A nanobody against a helical surface of a Glomeromycetes protein

The surface covered by this nanobody was mostly helical, a patch of leucines and aromatic side chains bordered by charged residues. It belonged to 10841_t:CDS:1 from Glomeromycetes, of which the sequence here may be a single domain. Nothing was measured: every structure and every effect on binding was a computed prediction.

Target sequence: MKTTKTDHLVALLRNWFFKKKKLELRNLEQELKAYQHNLNNPKIELEEYEKQCLLNKIKISERKIGNCKDELAENEKEFENEKRELCLRLAYERKDLEPFLRESEH

Starting nanobody: QVQLVESGGGLVQAGGSLKVSCAASGRTISDYYMAWFRQAPGKEREFVSGIDDDGSAGYADSVKGRFTISRDNTKNTVSLQMDSLKPEDTAVYYCAAFLVEARRGGRLTFDVYWGQGTQVTVSS

Predicted starting complex, target first:
């Protein structure tokens, strides 16, 4: 089973990691809203090629948002799956594990 | 890849204050979650405090209100200000750098890098 000491750090690392990913998503969503605003603004007269450019940017932005949401869902599942191993590493971290960890970095 | 060196440890009387520092080299700490751990003789290494890249800090219950973690990305350093020290704070204090990354196949990698530690001794 897990220890309460390492559970706190794991929660902090989780919050840090997902804060970064959620900020990326928020920035993409704000970008999409800006493109949609420009396309739908009755005060902005757009030539047909400008409308097609915005429609293409919207399509790309929607794909990026979908990919980001899919990655977040996968990362949440993986974080829960890997939580036990991280707790064990932090509770029993020893120098004999450092060579193994260094070799796997690259 | 990142190297961490702690300094500032020493002997201090109970109720006193001490600041330990961690100098990083090889890589900037701006992308890492930085933390302090400690290990007393005969005990497991335990989390003390951590700070993320935007300065949000976390603390173990046993040190909350007495310890303050800070980072200076310009100097590539992390510091731990320890006030109201108690004999039970006696330990080797370790700086750690954490990186969490997604791998192929959906697994997350938890990379951790450790310093060699600095001794803090609190006398009664």
């Amino acid at each position: 089973m897990k220890t309460t000491k390492t559970d706190h750090l794991v929660a902090l690392l989780r919050n840090w990691f997902f804060k970064k990913k959620k900020l990326e998503l928020r920035n993409l969503e704000q970008e999409l809203k800006a493109y949609q605003h420009n396309l739908n603004n009755p005060k902005i007269e757009l030539e047909e090629y400008e409308k097609q450019c915005l429609l293409n940017k919207i399509k790309i932005s929607e794909r990026k948002i979908g990919n980001c949401k899919d990655e977040l869902a996968e990362n949440e599942k993986e974080f829960e799956n890997e939580k036990r191993e991280l707790c064990l590493r932090l509770a029993y971290e020893r120098k004999d594990l450092e060579p193994f960890l260094r070799e796997s970095e690259h | 890849q990142v190297q961490l060196v702690e300094s500032g440890g020493g002997l201090v009387q109970a109720g006193g204050s001490l600041k330990v520092s961690c100098a990083a080299s090889g890589r900037t700490i701006s992308d890492y979650y930085m933390a302090w751990f400690r290990q007393a003789p005969g005990k497991e290494r335990e989390f003390v405090s951590g700070i993320d890249d935007d300065g949000s800090a976390g603390y173990a219950d046993s040190v909350k209100g007495r310890f303050t973690i800070s980072r200076d990305n310009t100097k590539n350093t992390v510091s731990l200000q320890m006030d109201s020290l108690k004999p039970e704070d006696t330990a080797v204090y370790y700086c750690a750098a954490f990186l969490v990354e997604a791998r192929r196949g959906g697994r997350l990698t938890f990379d951790v890098y450790w310093g060699q530690g600095t001794q803090v001794t609190v006398s009664s």

The nanobody engaged the target with its framework and all three binding loops, CDR1 to CDR3. Residues are numbered sequentially along each chain, not by an antibody scheme. Each mutant was made from and compared with the working design, the best sequence up to that point.

Asp53Ser+Ser56Tyr was predicted to harm binding. In CDR2, Asp53 had only grazed target Trp16 and Lys20, and serine formed a hydrogen bond to Trp16. Tyr56, like the serine it replaced, hardly reached target Lys19. These contacts did not explain the loss, and the starting design was retained.

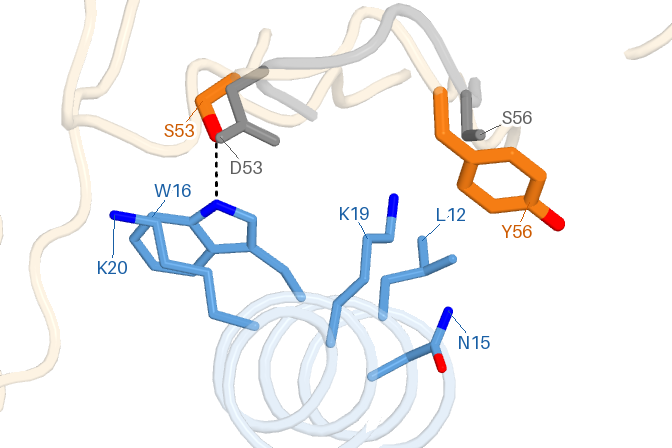
Asp53Ser+Ser56Tyr near target Trp16, Lys19 and Lys20, with old side chains gray, new ones orange and target residues blue. The close-ups each come from a single predicted structure, whose polar contacts are dashed; the text follows the consensus of the predictions, so the two can differ.

Within CDR3, Phe98Asn decreased the predicted affinity and was dropped. Phenylalanine had rested against target Leu9, Leu13 and Leu90, whereas the mutant could not be placed reliably. A small polar amide was probably a poor partner for three leucines.

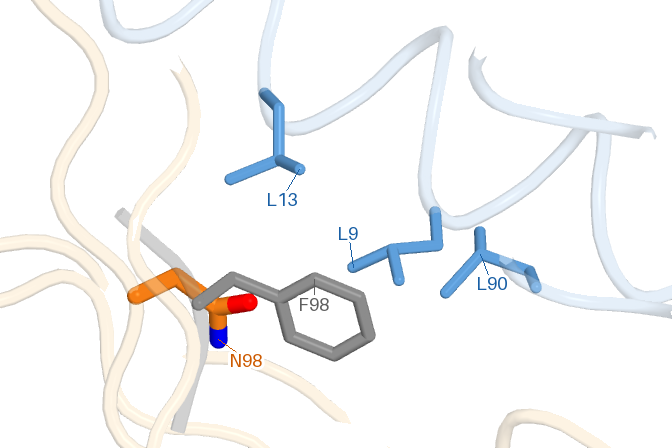
Phe98Asn beside target Leu9, Leu13 and Leu90.

With Tyr113Trp, the modelled nanobody appeared to bind about as tightly as before. Neither ring at this CDR3 position made a lasting contact with the target, although binder Leu108 gained packing against target Asn75. The swap was not kept.

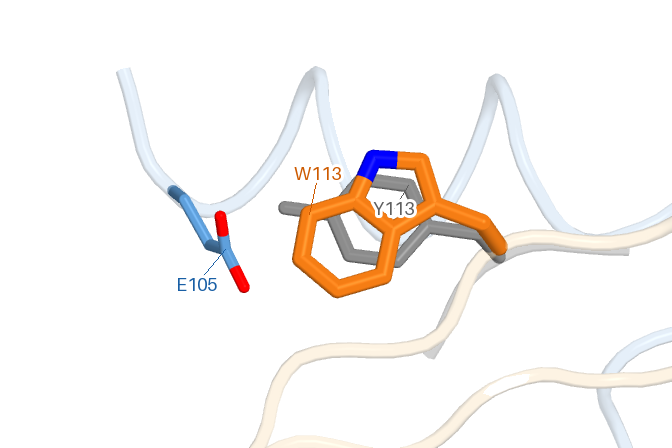
Tyr113Trp with target Glu105.

The Phe98Ile+Arg107Lys mutant was predicted to associate more readily, and it became the working design. Of the three target leucines, Ile98 held only Leu13. Further along CDR3, the salt bridge from Arg107 to target Glu82 gave way to a faint contact between lysine and target Glu78, and Val100 lost target Trp16. The gains lay elsewhere: binder Tyr33 and Phe37 packed against target Leu9 and Leu90, respectively, and binder Glu44 hydrogen-bonded to target Tyr92. A smaller hydrophobic residue at 98 may have let its neighbours settle closer, but neither swap was tested alone.

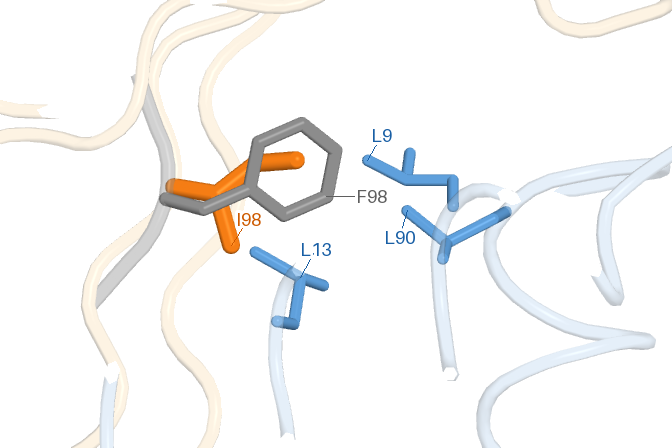
Phe98Ile among target Leu9, Leu13 and Leu90.

For Tyr33Gly, the model indicated greatly impaired binding. The CDR1 tyrosine had covered target Leu9, Leu13 and Trp16, and with glycine no dependable binding arrangement emerged. Removing the ring probably emptied a central part of the hydrophobic interface, and glycine may also have loosened the loop. Tyr33 stayed.

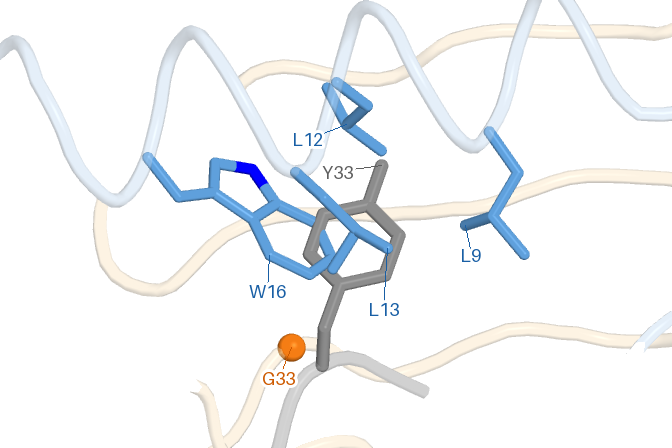
Tyr33Gly facing target Leu9, Leu12, Leu13 and Trp16.

The computed interaction of the Asp53Tyr mutant lost strength against the working design. By now Asp53 made a hydrogen bond to target Trp16 and a salt bridge with target Lys20. Tyrosine simply packed against both, and binder Trp114 lost its hydrogen bond to target Glu93. Extra packing by binder Ile98 and Val100 apparently did not make up for the polar contacts, and the swap was discarded.

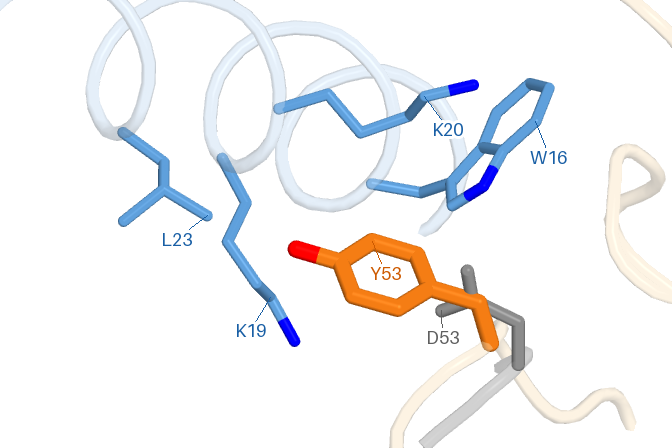
Asp53Tyr near target Trp16, Lys19, Lys20 and Leu23.

For binding to the target, Ile98Leu+Leu108Phe+Asp111Phe was predicted to be harmful. Leu98 still met target Leu13, but Phe108 kept only Phe17 and Asn75 from a target site that had also included Glu78 and Phe79. Position 111 lost its slight contact with target Arg89. The nanobody shifted, giving up the contacts that Tyr33, Phe37 and Glu44 had gained earlier. Bulk at 108 was one possible cause, though the three CDR3 swaps could not be separated, and none was kept.

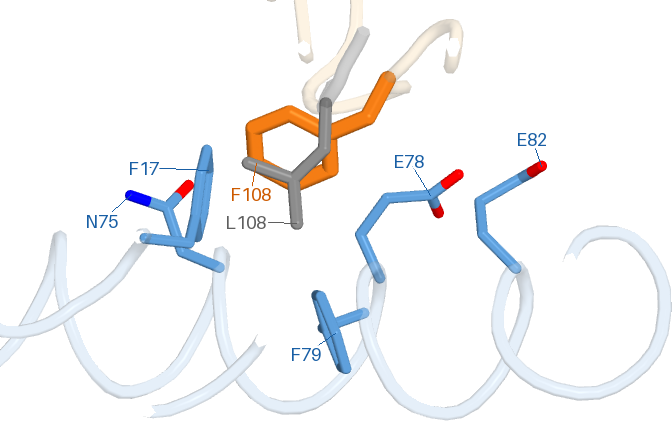
Leu108Phe among target Phe17, Asn75, Glu78 and Phe79.

In the same loop, Ile98Leu+Val100Ala+Ala102Pro sharply decreased the predicted affinity and was set aside. Ile98 had lain against target Leu13, and Val100 and Ala102 against target Phe17. The mutant's placement was too uncertain to reveal new contacts, so lost packing and a proline-constrained backbone remained only guesses.

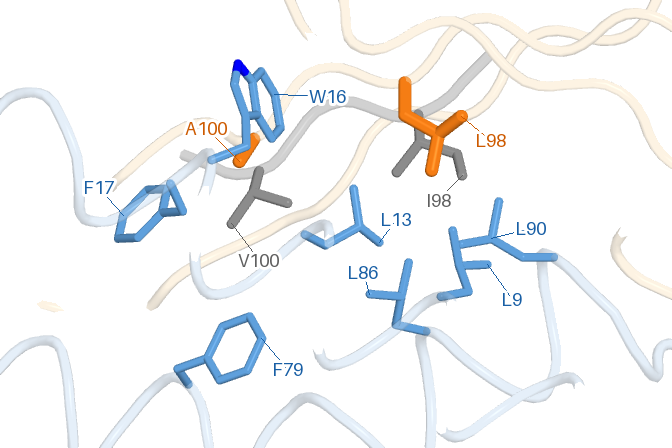
Ile98Leu+Val100Ala near target Leu13, Trp16 and Phe17.

With Asp52Ile, the modelled nanobody appeared to bind less tightly. Isoleucine preserved this CDR2 position's packing against target Trp16 but could not replace its salt bridge with target Lys19. Elsewhere, some hydrophobic contacts formed while binder Glu46, Phe47 and Tyr59 lost others. The negative charge probably mattered here, and Asp52 remained.

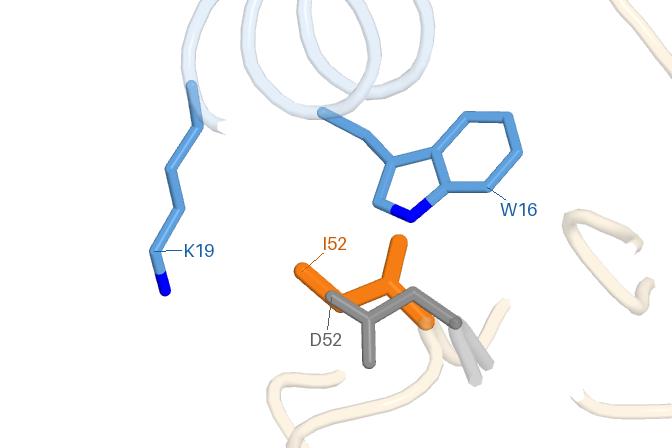
Asp52Ile beside target Trp16 and Lys19.

The Asp54Tyr+Gly58Ile mutant was predicted to associate less readily than the working design. In CDR2, position 54 traded its salt bridge with target Lys19 for packing against Lys20, while Ile58 pressed on target Leu12, which glycine had only brushed. Binder Phe37 and Glu44 lost target Leu90 and Tyr92, respectively. The result again suggested that Lys19 favored acidic partners, though either swap could have been responsible. Both were dropped.

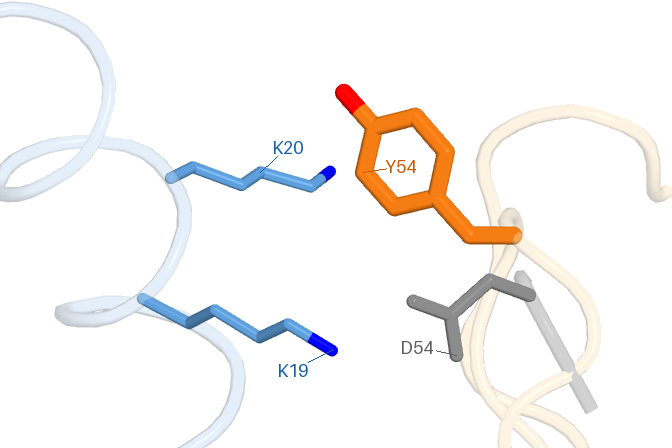
Asp54Tyr beside target Lys19 and Lys20.

For Ala102Ser, the model indicated improved binding. Serine preserved alanine's packing against target Phe17 and added a hydrogen bond to target Asn75. Its hydroxyl probably supplied a polar partner with little extra bulk, and this CDR3 swap joined the working design.

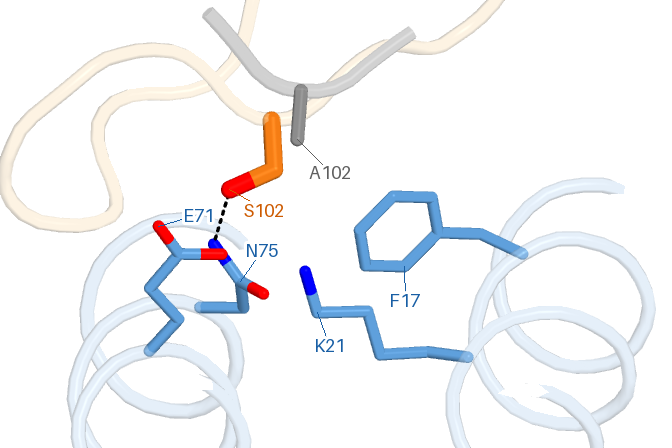
Ala102Ser near target Phe17, Glu71 and Asn75.

The computed interaction of Val100Ile+Arg103His+Phe110Asp was far weaker than that of the working design. Phe110 had nestled against target Phe79 and Leu86, with a backbone hydrogen bond to Arg89, whereas aspartate only skimmed Leu86 and Arg89. Position 100 moved from target Phe17 to Leu13 and Trp16, position 103 lost a marginal contact with target Glu71, and the nanobody shifted. Putting a charge on a hydrophobic patch was a likely cause, although it was not isolated. These CDR3 swaps went no further.

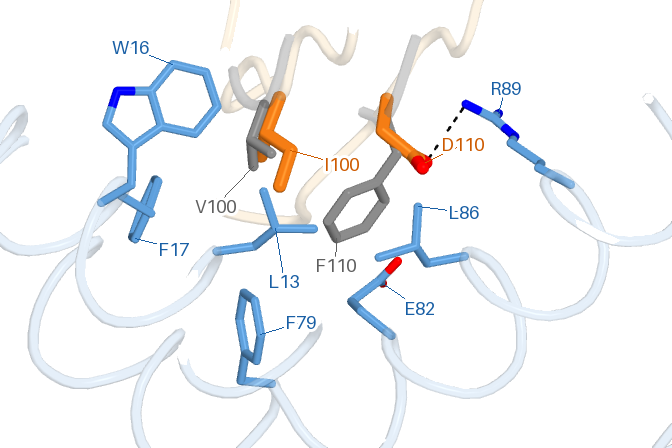
Val100Ile+Phe110Asp with target Leu13, Trp16, Phe17, Phe79, Leu86 and Arg89.

Ser102Gln was predicted to be very harmful to binding. Glutamine still hydrogen-bonded to target Asn75 but no longer packed against Phe17. Other losses included binder Leu108's packing against Asn75 and the backbone hydrogen bond between binder Phe47 and target Lys5. Since alanine and serine both fared better, the site seemed to need a small residue, and serine stayed.

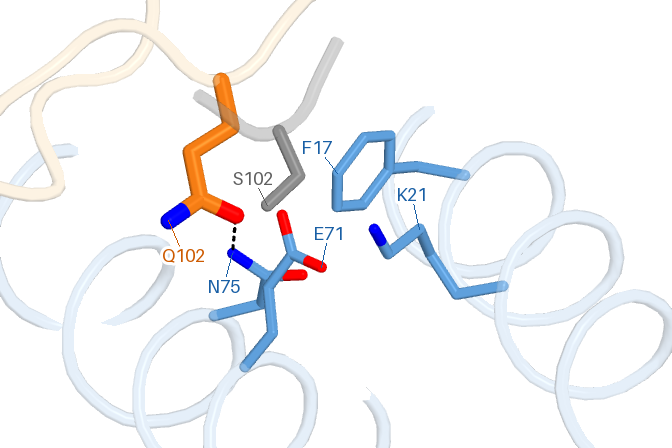
Ser102Gln near target Phe17, Glu71 and Asn75.

Within CDR3, Leu108Tyr greatly decreased the predicted affinity. Tyrosine kept target Phe17, Glu78 and Phe79, reached Glu82, and replaced packing against Asn75 with a hydrogen bond to its backbone. Yet the nanobody moved, and framework Glu44 lost target Tyr92 while Phe47 lost its bond to target Lys5. The larger ring may have won local contacts at the expense of the overall fit. Leucine was retained.

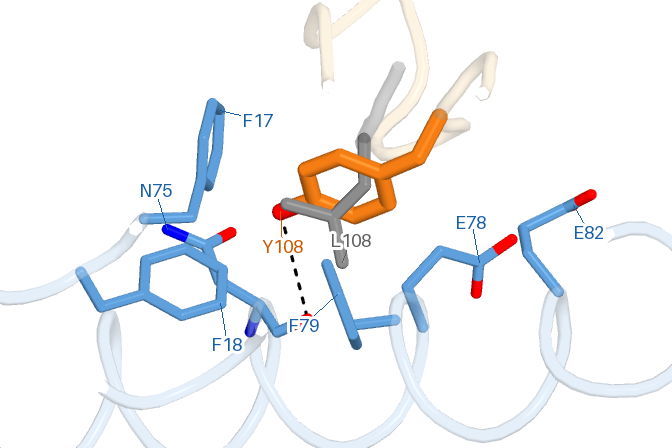
Leu108Tyr among target Phe17, Asn75, Glu78, Phe79 and Glu82.

With Glu101Phe+Gly105Glu, the modelled nanobody appeared to bind about as tightly as the working design. Before and after, these CDR3 positions only grazed target Phe17 and Glu74, respectively. Binder Ser102 gained a hydrogen bond to target Glu71 without evident benefit, and the pair was not adopted.

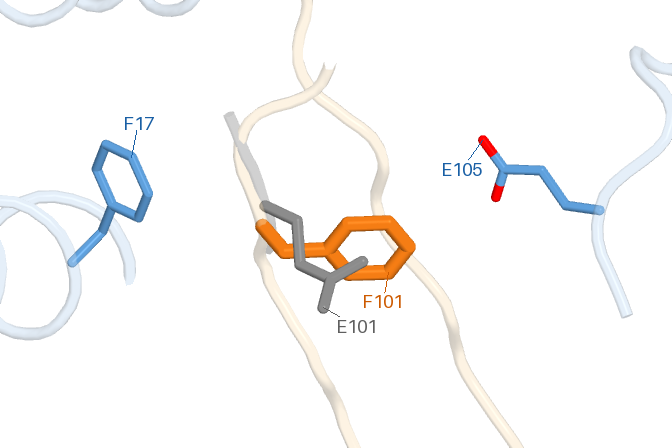
Glu101Phe with the target's Phe17 and Glu105.

The Asp53Val+Arg104Pro+Val112Ile mutant was predicted to associate more readily, and it became the working design. In CDR3, Ile112 extended valine's packing against target Leu90 to Arg89, and Pro104 lightly touched target Glu71 where arginine had made no stable contact. Val53 gave up the hydrogen bond to target Trp16, so aspartate there was dispensable in this combination. Binder Tyr33 and Ser102 gained hydrogen bonds to the target's Phe17 backbone and Glu71, respectively, while both, along with Glu44, lost some packing. Fuller packing at 112 or a stiffer loop may have helped, but no single swap could be credited.

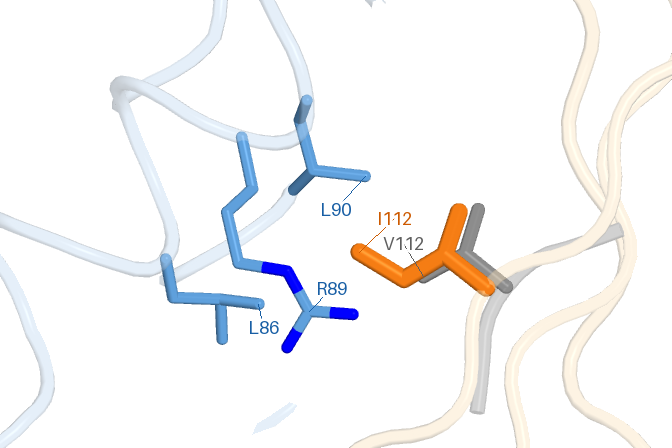
Val112Ile beside target Leu86, Arg89 and Leu90.

That mutant was the best design overall, carrying Asp53Val+Phe98Ile+Ala102Ser+Arg104Pro+Arg107Lys+Val112Ile. Its predicted binding was far better than that of the starting nanobody, and its interface was modelled with moderate confidence.

Final nanobody: QVQLVESGGGLVQAGGSLKVSCAASGRTISDYYMAWFRQAPGKEREFVSGIDVDGSAGYADSVKGRFTISRDNTKNTVSLQMDSLKPEDTAVYYCAAILVESRPGGKLTFDIYWGQGTQVTVSS

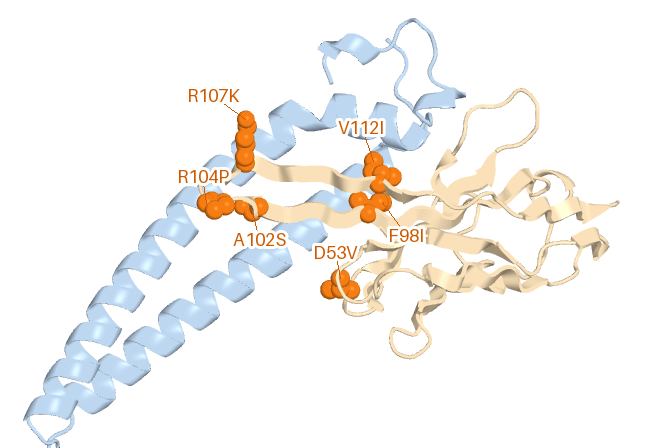
The whole final complex, with the target pale blue, the binder pale orange and side chains that differ from the start as orange spheres.

Taken together, the predictions favored a binder with a hydrophobic centre. Its aromatic Tyr33 lay over target Leu13 and Trp16, Phe110 over Phe79 and Leu86, and Leu108 between Phe17 and Phe79. Aliphatic residues at binder positions 98, 100 and 112 met target Leu13, Phe17 and Leu90, respectively, while framework Phe37 and Phe47, never varied, covered target Leu9. Around this centre, the predictions favored acidic side chains at 52 and probably 54 for target Lys19, and a small hydrogen-bonding residue at 102 for target Asn75 and Glu71. They argued against stripping the ring from 33, placing tyrosine at 53, lengthening 102, putting an aromatic ring at 108, or introducing a polar side chain at 98 or, less certainly, a charge at 110.